# Nanobody variants at the surface of a FeoA-like domain

The target is a bacterial ferrous iron transporter FeoA-like domain-containing protein.

Target sequence: MQMTMDELTVGQKGAVKAINAPKQLKRRLMDMGFTKGVGVEVVKMAPMGDPMEVSLRGYHLCLRKAEARAIELR

Starting nanobody, numbered sequentially rather than by an antibody scheme: QLQLVESGGGLVQAGGSLRLSCTASGSTYSMGWFRQGPGKEREFVAYIILIFDSIYYADSVKGRFTISRDNAKNTLYLQMNSLKSEDTAVYYCAAQDARNSPPIVWGKGTRVTVSS

Co-folded model of the target and the binder:
């Protein structure tokens, strides 16, 4: 069973294991900083569960649920 | 496609101030500033998550830099006070497009040089 970032709740942390996405999306997620071993945290979540505010590499950004689903955690 | 146009960079003496502007061509989830100094990796400066009204600053700029936004003009500002030589960098506006996911869209950058 693989845990993905969309399964984290507010305040939970994880570490990126892999990005399971088509080439273009994978490249974009890696450019956003989602690379192997990076620590991530869900900071806030919109009431409908999309988007979420996430923390990585000392900065914050929005992440959609579909994007988070592509991010496999250790 | 979302486009970002920065302005306001220039040469300034240490202790001085500059205000950077970034105008987005469309709706954004987030906007902010990163910078890249000579021989350094691009680093976070200040960022606003518009949907949550969250504002974040890098520790190195807290108390000196202020991020703000004019919603009517779709423009983000970075007021930089008490500038130091280590603030010398190319400053990049960054945004996440509200219509398209996932990408961070980057501006071309505006150069800030702080002389002693």

All structures and binding outcomes described here are computed, not measured.

## Binder loops facing target Pro51, Arg64 and Glu67

The first trial makes the replacement Tyr29Ile in the starting binder, which serves as the initial template. Tyr29 rests against target Pro51, Cys62 and Arg64 and hydrogen-bonds to the arginine. The modeled complex suggests that the replacement tightens binding, and the variant becomes the template. Ile29 keeps only the Cys62 contact. Elsewhere, binder Ile104 gains target Leu61, while binder Pro102 leaves target Leu25. The tyrosine's hydrogen bond appears dispensable, although these contacts do not clearly explain the gain.

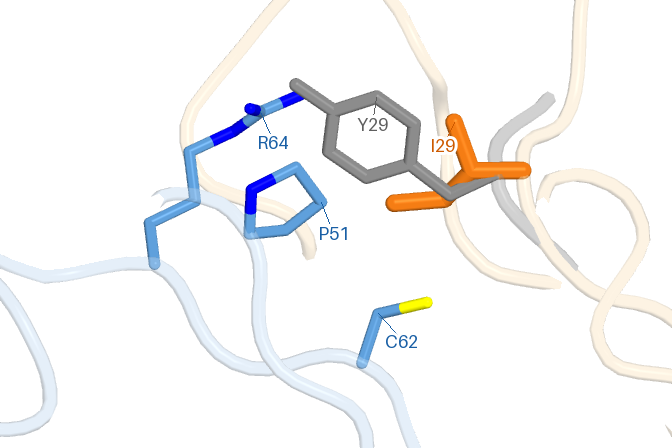
Tyr29Ile beside target Pro51, Cys62 and Arg64, with the old side chain gray, the new one orange and target residues blue. Each close-up shows one of several predicted models, with close polar atoms joined by dashes; only those that persist from model to model count as bonds in the text.

The second trial combines Ile51Met and Pro102Arg. Binder Ile51 lies against target Pro51 and Cys62, and Pro102 against target Arg64 and Glu67. The pair is predicted to make the nanobody bind worse, so the template stands. Met51 retains only Pro51, and Arg102 merely grazes target Arg28 and Met32. Lost packing or repulsion between the arginines could be responsible.

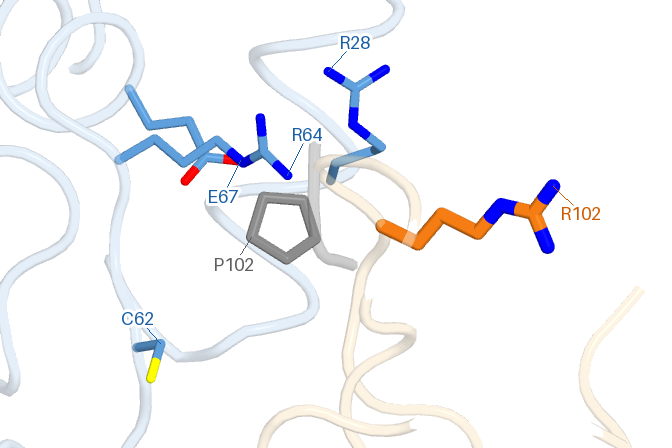
Pro102Arg with target Arg28, Cys62, Arg64 and Glu67.

Ser101Asn replaces a binder serine that hydrogen-bonds to Glu67 on a target helix. Built into the template, it leaves predicted binding about the same and is not kept. Asn101 loses that bond and only brushes target Arg28, which suggests that the bond contributes little.

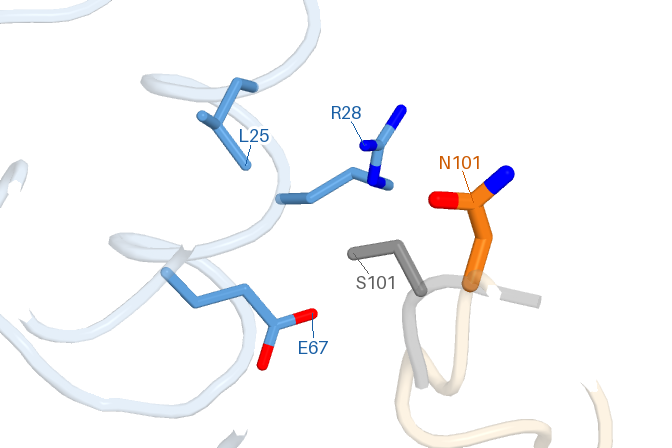
Ser101Asn with target Leu25, Arg28 and Glu67.

## The target's strands

The next trial pairs Ile49His with Gln96Glu. Binder Ile49 sits on target Glu53, His60 and Leu61, while Gln96 touches target Leu61 and Cys62 and hydrogen-bonds to the Cys62 backbone. Predicted binding falls sharply, and the pair is dropped. The variant cannot be placed reliably on the target, so its contacts are unknown. Histidine may fit poorly in an aliphatic side chain's place, and charged glutamate lacks glutamine's hydrogen-bond donor. Either could matter.

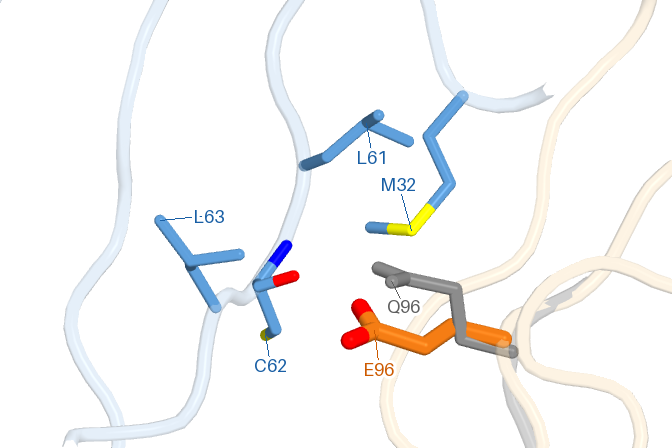
Gln96Glu, with the variant overlaid on the template's pose, near target Met32, Leu61, Cys62 and Leu63.

Ile51Asn and Phe52Arg alter adjacent binder residues. Ile51 contacts target Pro51 and Cys62, and the Phe52 ring covers target Lys44, Met45, Ala46 and Glu53. Modeling suggests that the pair greatly loosens binding, and the template is unchanged. No dependable bound arrangement emerges. Making both hydrophobic side chains polar probably removes favorable burial, and the arginine may also be repelled by target Lys44.

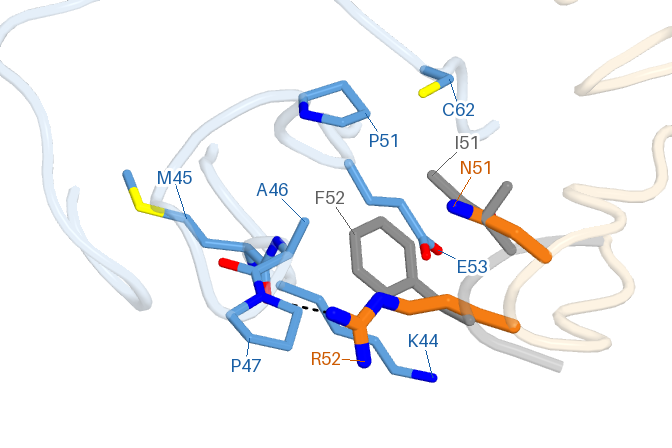
Phe52Arg and Ile51Asn with target Lys44, Met45, Ala46, Pro51, Glu53 and Cys62.

Tyr47Val and Ser54Ile follow. Binder Tyr47 leans on target Leu61, and Ser54 hydrogen-bonds to target Lys44 and Glu53. The resulting nanobody is expected to bind about as well as the template and is not adopted. Val47 only skims target His60, Ile54 makes slight contact with the serine's former partners, and binder Ile104 loses target Leu61. Neither the tyrosine ring nor the serine's bonds seem essential, unless the two replacements offset each other.

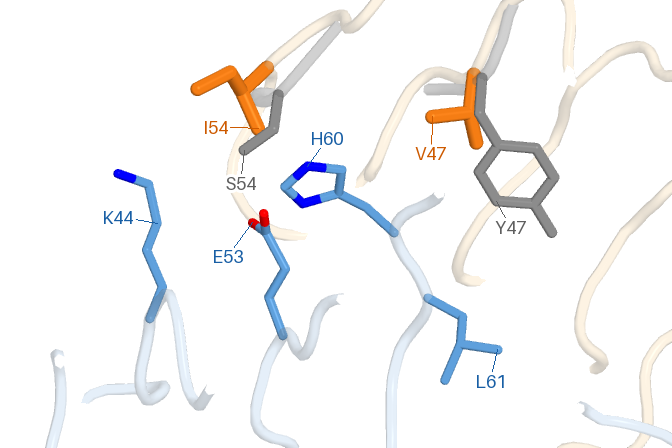
Ser54Ile and Tyr47Val with target Lys44, Glu53, His60 and Leu61.

Ser54Ile is then tried with Ile51Trp. In the template, Ser54 bonds to target Lys44 and Glu53, and Ile51 meets target Pro51 and Cys62. Introduced together, the replacements weaken computed binding severely and are discarded. The variant has no well-defined position on the target. Because Ser54Ile is tolerated alongside Tyr47Val, suspicion falls on the tryptophan, which may be too bulky here, though it is not tested alone.

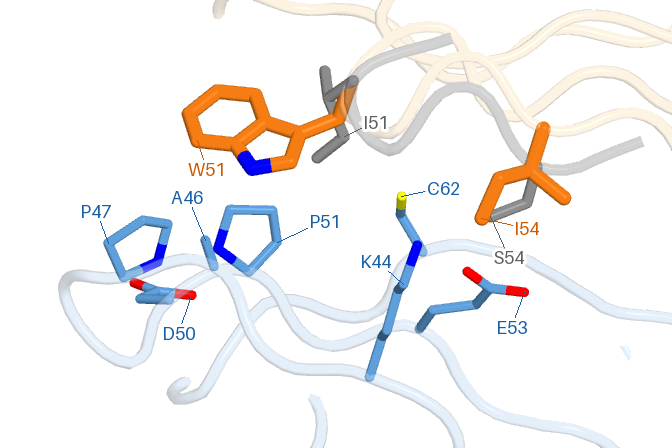
Ile51Trp and Ser54Ile with target Lys44, Pro51, Glu53 and Cys62.

Ile49Lys changes only the binder residue lying across target Glu53, His60 and Leu61. Predicted binding drops steeply, so isoleucine stays. The modeling gives no trustworthy complex. Although lysine could in principle pair with Glu53, the cost of burying its charge probably outweighs any attraction. A need for nonpolar packing here would also fit the earlier variant containing His49.

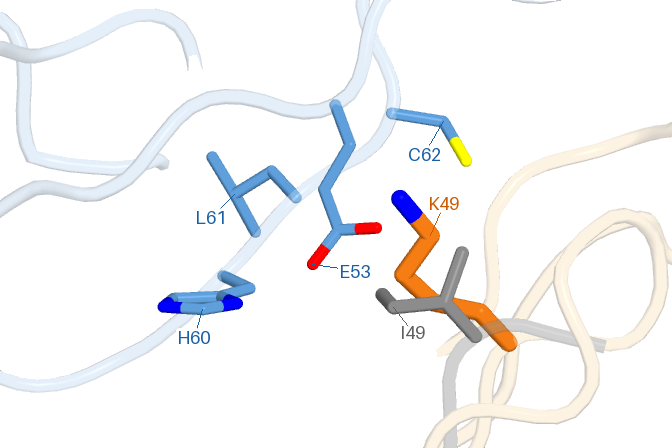
Ile49Lys with target Glu53, His60, Leu61 and Cys62.

## The target's helices

Pro103Lys and Ile104Leu fall at the end of the binder's third hypervariable loop. Pro103 contacts target Arg28, and Ile104 contacts target Met32 and Leu61. The modeled complex points to tighter binding, and both replacements enter the template. Lys103 still lies against Arg28 despite their like charges, while Leu104 touches Met32 and Leu61 only lightly. The contacts do not account for the improvement; removing a proline may let the loop settle more comfortably.

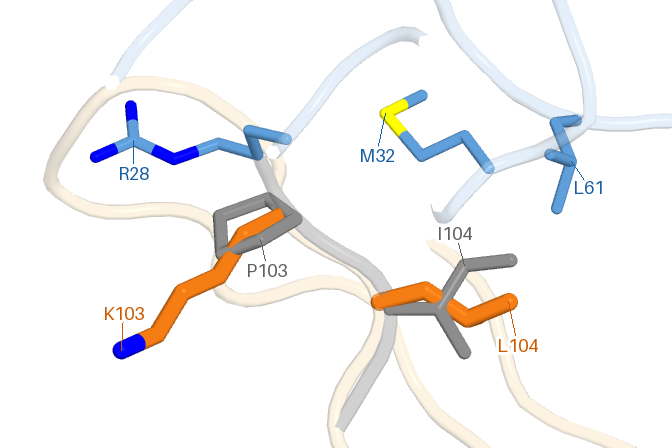
Ile104Leu and Pro103Lys with target Arg28, Met32 and Leu61.

The next trial joins Leu50Trp to Lys103Tyr. Binder Leu50 has no consistent contact with the target, whereas Lys103 adjoins target Arg28. Together they make the nanobody a poorer predicted binder, and neither is retained. Trp50 likewise finds no regular partner, and Tyr103 remains on Arg28. With the contacts essentially unchanged, the cause is unclear, though tryptophan's bulk could disturb the neighboring binder residues Ile49 and Ile51.

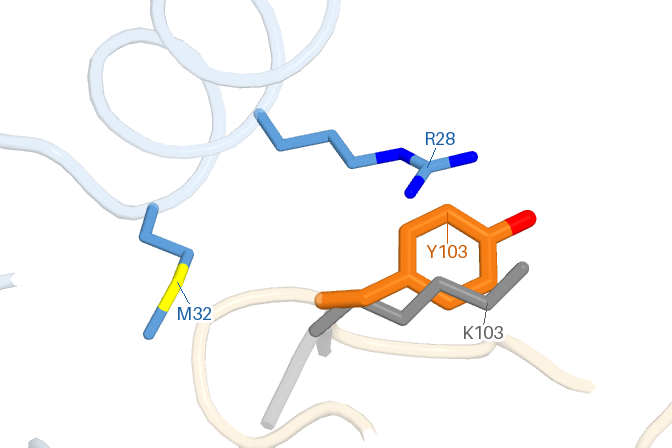
Lys103Tyr with target Arg28 and Met32.

Leu50Phe is tested with Pro102Ala. Binder Leu50 again lacks a stable target partner, and Pro102 now touches only target Glu67. Placed in the template, the pair strengthens predicted binding and is carried forward. Phe50 makes no lasting contact, but Ala102 keeps the Glu67 packing and adds a backbone hydrogen bond to it. Binder Leu104 also settles onto target Met32. Alanine has the backbone NH that proline lacks, a plausible source of the gain, although an indirect effect of Phe50 cannot be excluded.

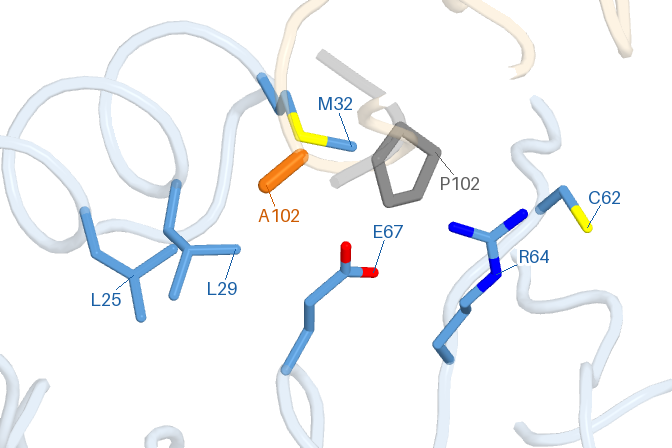
Pro102Ala with target Leu25, Met32, Arg64 and Glu67.

## Around target Glu53 and Cys62

Ser54Lys and Gln96Leu replace two polar binder residues. Ser54 hydrogen-bonds to target Lys44 and Glu53, while Gln96 lies along target Leu61 and Cys62 and bonds to the latter's backbone. Computed binding goes far down, and the template is kept. No convincing bound orientation is found. Leucine cannot reproduce glutamine's side-chain hydrogen bond, and the new lysine may conflict with target Lys44, but the trial does not separate these effects.

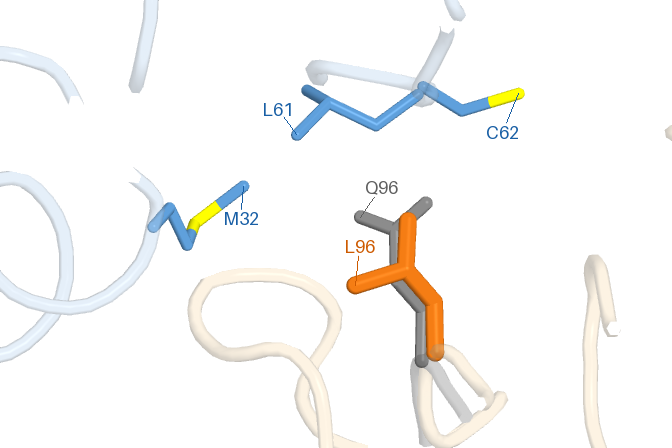
Gln96Leu with target Met32, Leu61 and Cys62.

Phe52Trp and Tyr56Gln change two binder aromatics. Phe52 spans target Lys44, Met45, Ala46, Met52 and Glu53; Tyr56 rests on target Glu53 and His60 and hydrogen-bonds to the glutamate. The modeled complex indicates much looser binding, and the pair is set aside. Trp52 trades target Met45 for Pro51, Gln56 holds only His60, and binder Ser54 loses its bond to target Lys44. The loss plausibly reflects a shifted ring at position 52, a weaker hold on Glu53, or both.

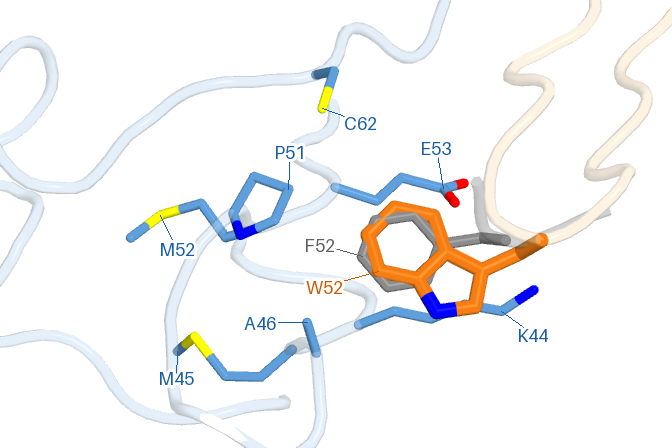
Phe52Trp with target Lys44, Met45, Ala46, Pro51, Met52 and Glu53.

## The binder's third hypervariable loop

Ala98Gly removes the methyl group from a binder residue whose backbone hydrogen-bonds to target Arg64. The replacement is predicted to make the nanobody bind better, and it joins the template. Gly98 has no persistent target contact, so direct interactions do not explain the result. Glycine may permit a backbone conformation that suits the rest of the loop.

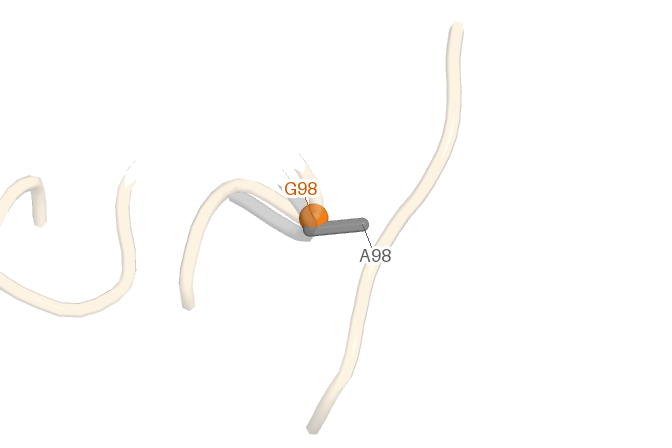
Ala98Gly, with no target residue near enough to be drawn.

Asn100Gly is combined with Ala102Pro. Binder Asn100 lightly touches target Arg28 and Glu67, and Ala102 both contacts that glutamate and bonds to it through its backbone. Engineered into the template, the pair loosens modeled binding greatly and is rejected. Gly100 just reaches target Arg64. Pro102 sits against Arg64 and Glu67 without the hydrogen bond, and binder Ser101 loses its packing on Arg64. This fits a role for the backbone NH at position 102, although the added glycine may also contribute.

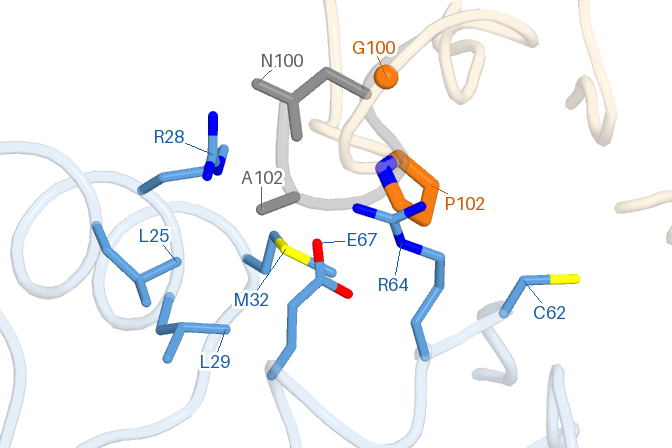
Ala102Pro and Asn100Gly with target Arg28, Arg64 and Glu67.

Leu104Tyr replaces a binder leucine that rests on target Met32. Predicted binding goes down, and leucine remains. Tyr104 reaches both Met32 and target Leu61, so broader contact is not enough. Its larger ring and polar hydroxyl may suit this nonpolar patch less well than an aliphatic side chain does.

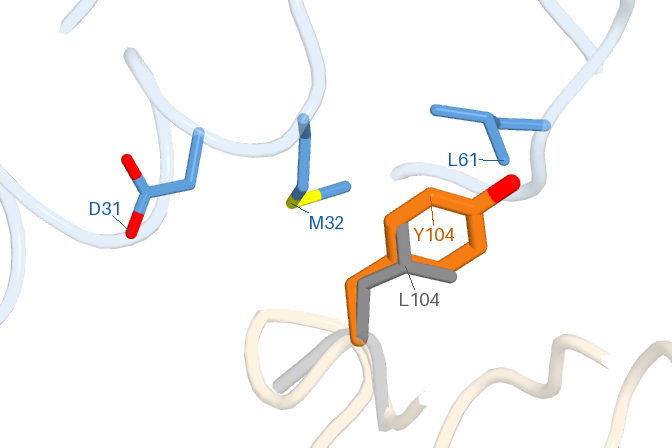
Leu104Tyr with target Asp31, Met32 and Leu61.

## The interface as a whole

The best design is the template obtained after Ala98Gly. It carries Tyr29Ile, Leu50Phe, Ala98Gly, Pro102Ala, Pro103Lys and Ile104Leu. Its interface is modeled with confidence, and it is predicted to bind far better than the starting nanobody.

Final sequence: QLQLVESGGGLVQAGGSLRLSCTASGSTISMGWFRQGPGKEREFVAYIIFIFDSIYYADSVKGRFTISRDNAKNTLYLQMNSLKSEDTAVYYCAAQDGRNSAKLVWGKGTRVTVSS

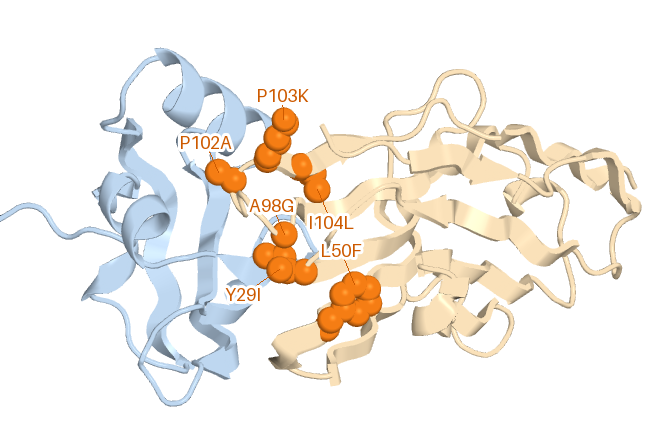
The whole final complex, with the target pale blue, the binder pale orange and side chains that differ from the start shown as orange spheres.

The predictions favor a binder that covers the target's strands and adjoining loops with closely fitted hydrophobic side chains. Binder Ile49 lies over target Glu53, His60 and Leu61, Ile51 meets target Pro51, and Phe52 covers the patch around target Met45. Binder Phe34 and Phe44 contact target Tyr59 but are not varied. Around this core, the favored designs keep Tyr56 bonded to target Glu53 and Gln96 bonded to the backbone of target Cys62. The evidence is most direct for Ile49, since positions 51, 52, 56 and 96 change only in paired replacements.

Toward the helices, the predictions favor glycine at binder position 98, a small residue at 102 whose backbone can bond to target Glu67, and an aliphatic side chain at 104 against target Met32. Isoleucine is preferred to tyrosine at binder position 29, and lysine at 103 is accommodated beside target Arg28. The hydrogen bonds of binder Ser54 and Ser101 appear less important.

The predictions disfavor lysine at binder position 49 and tyrosine at 104. With the caution due to paired replacements, they also argue against polar or bulkier residues at 51 and 52, losing the hydrogen-bonding groups of Tyr56 or Gln96, and proline or arginine at 102.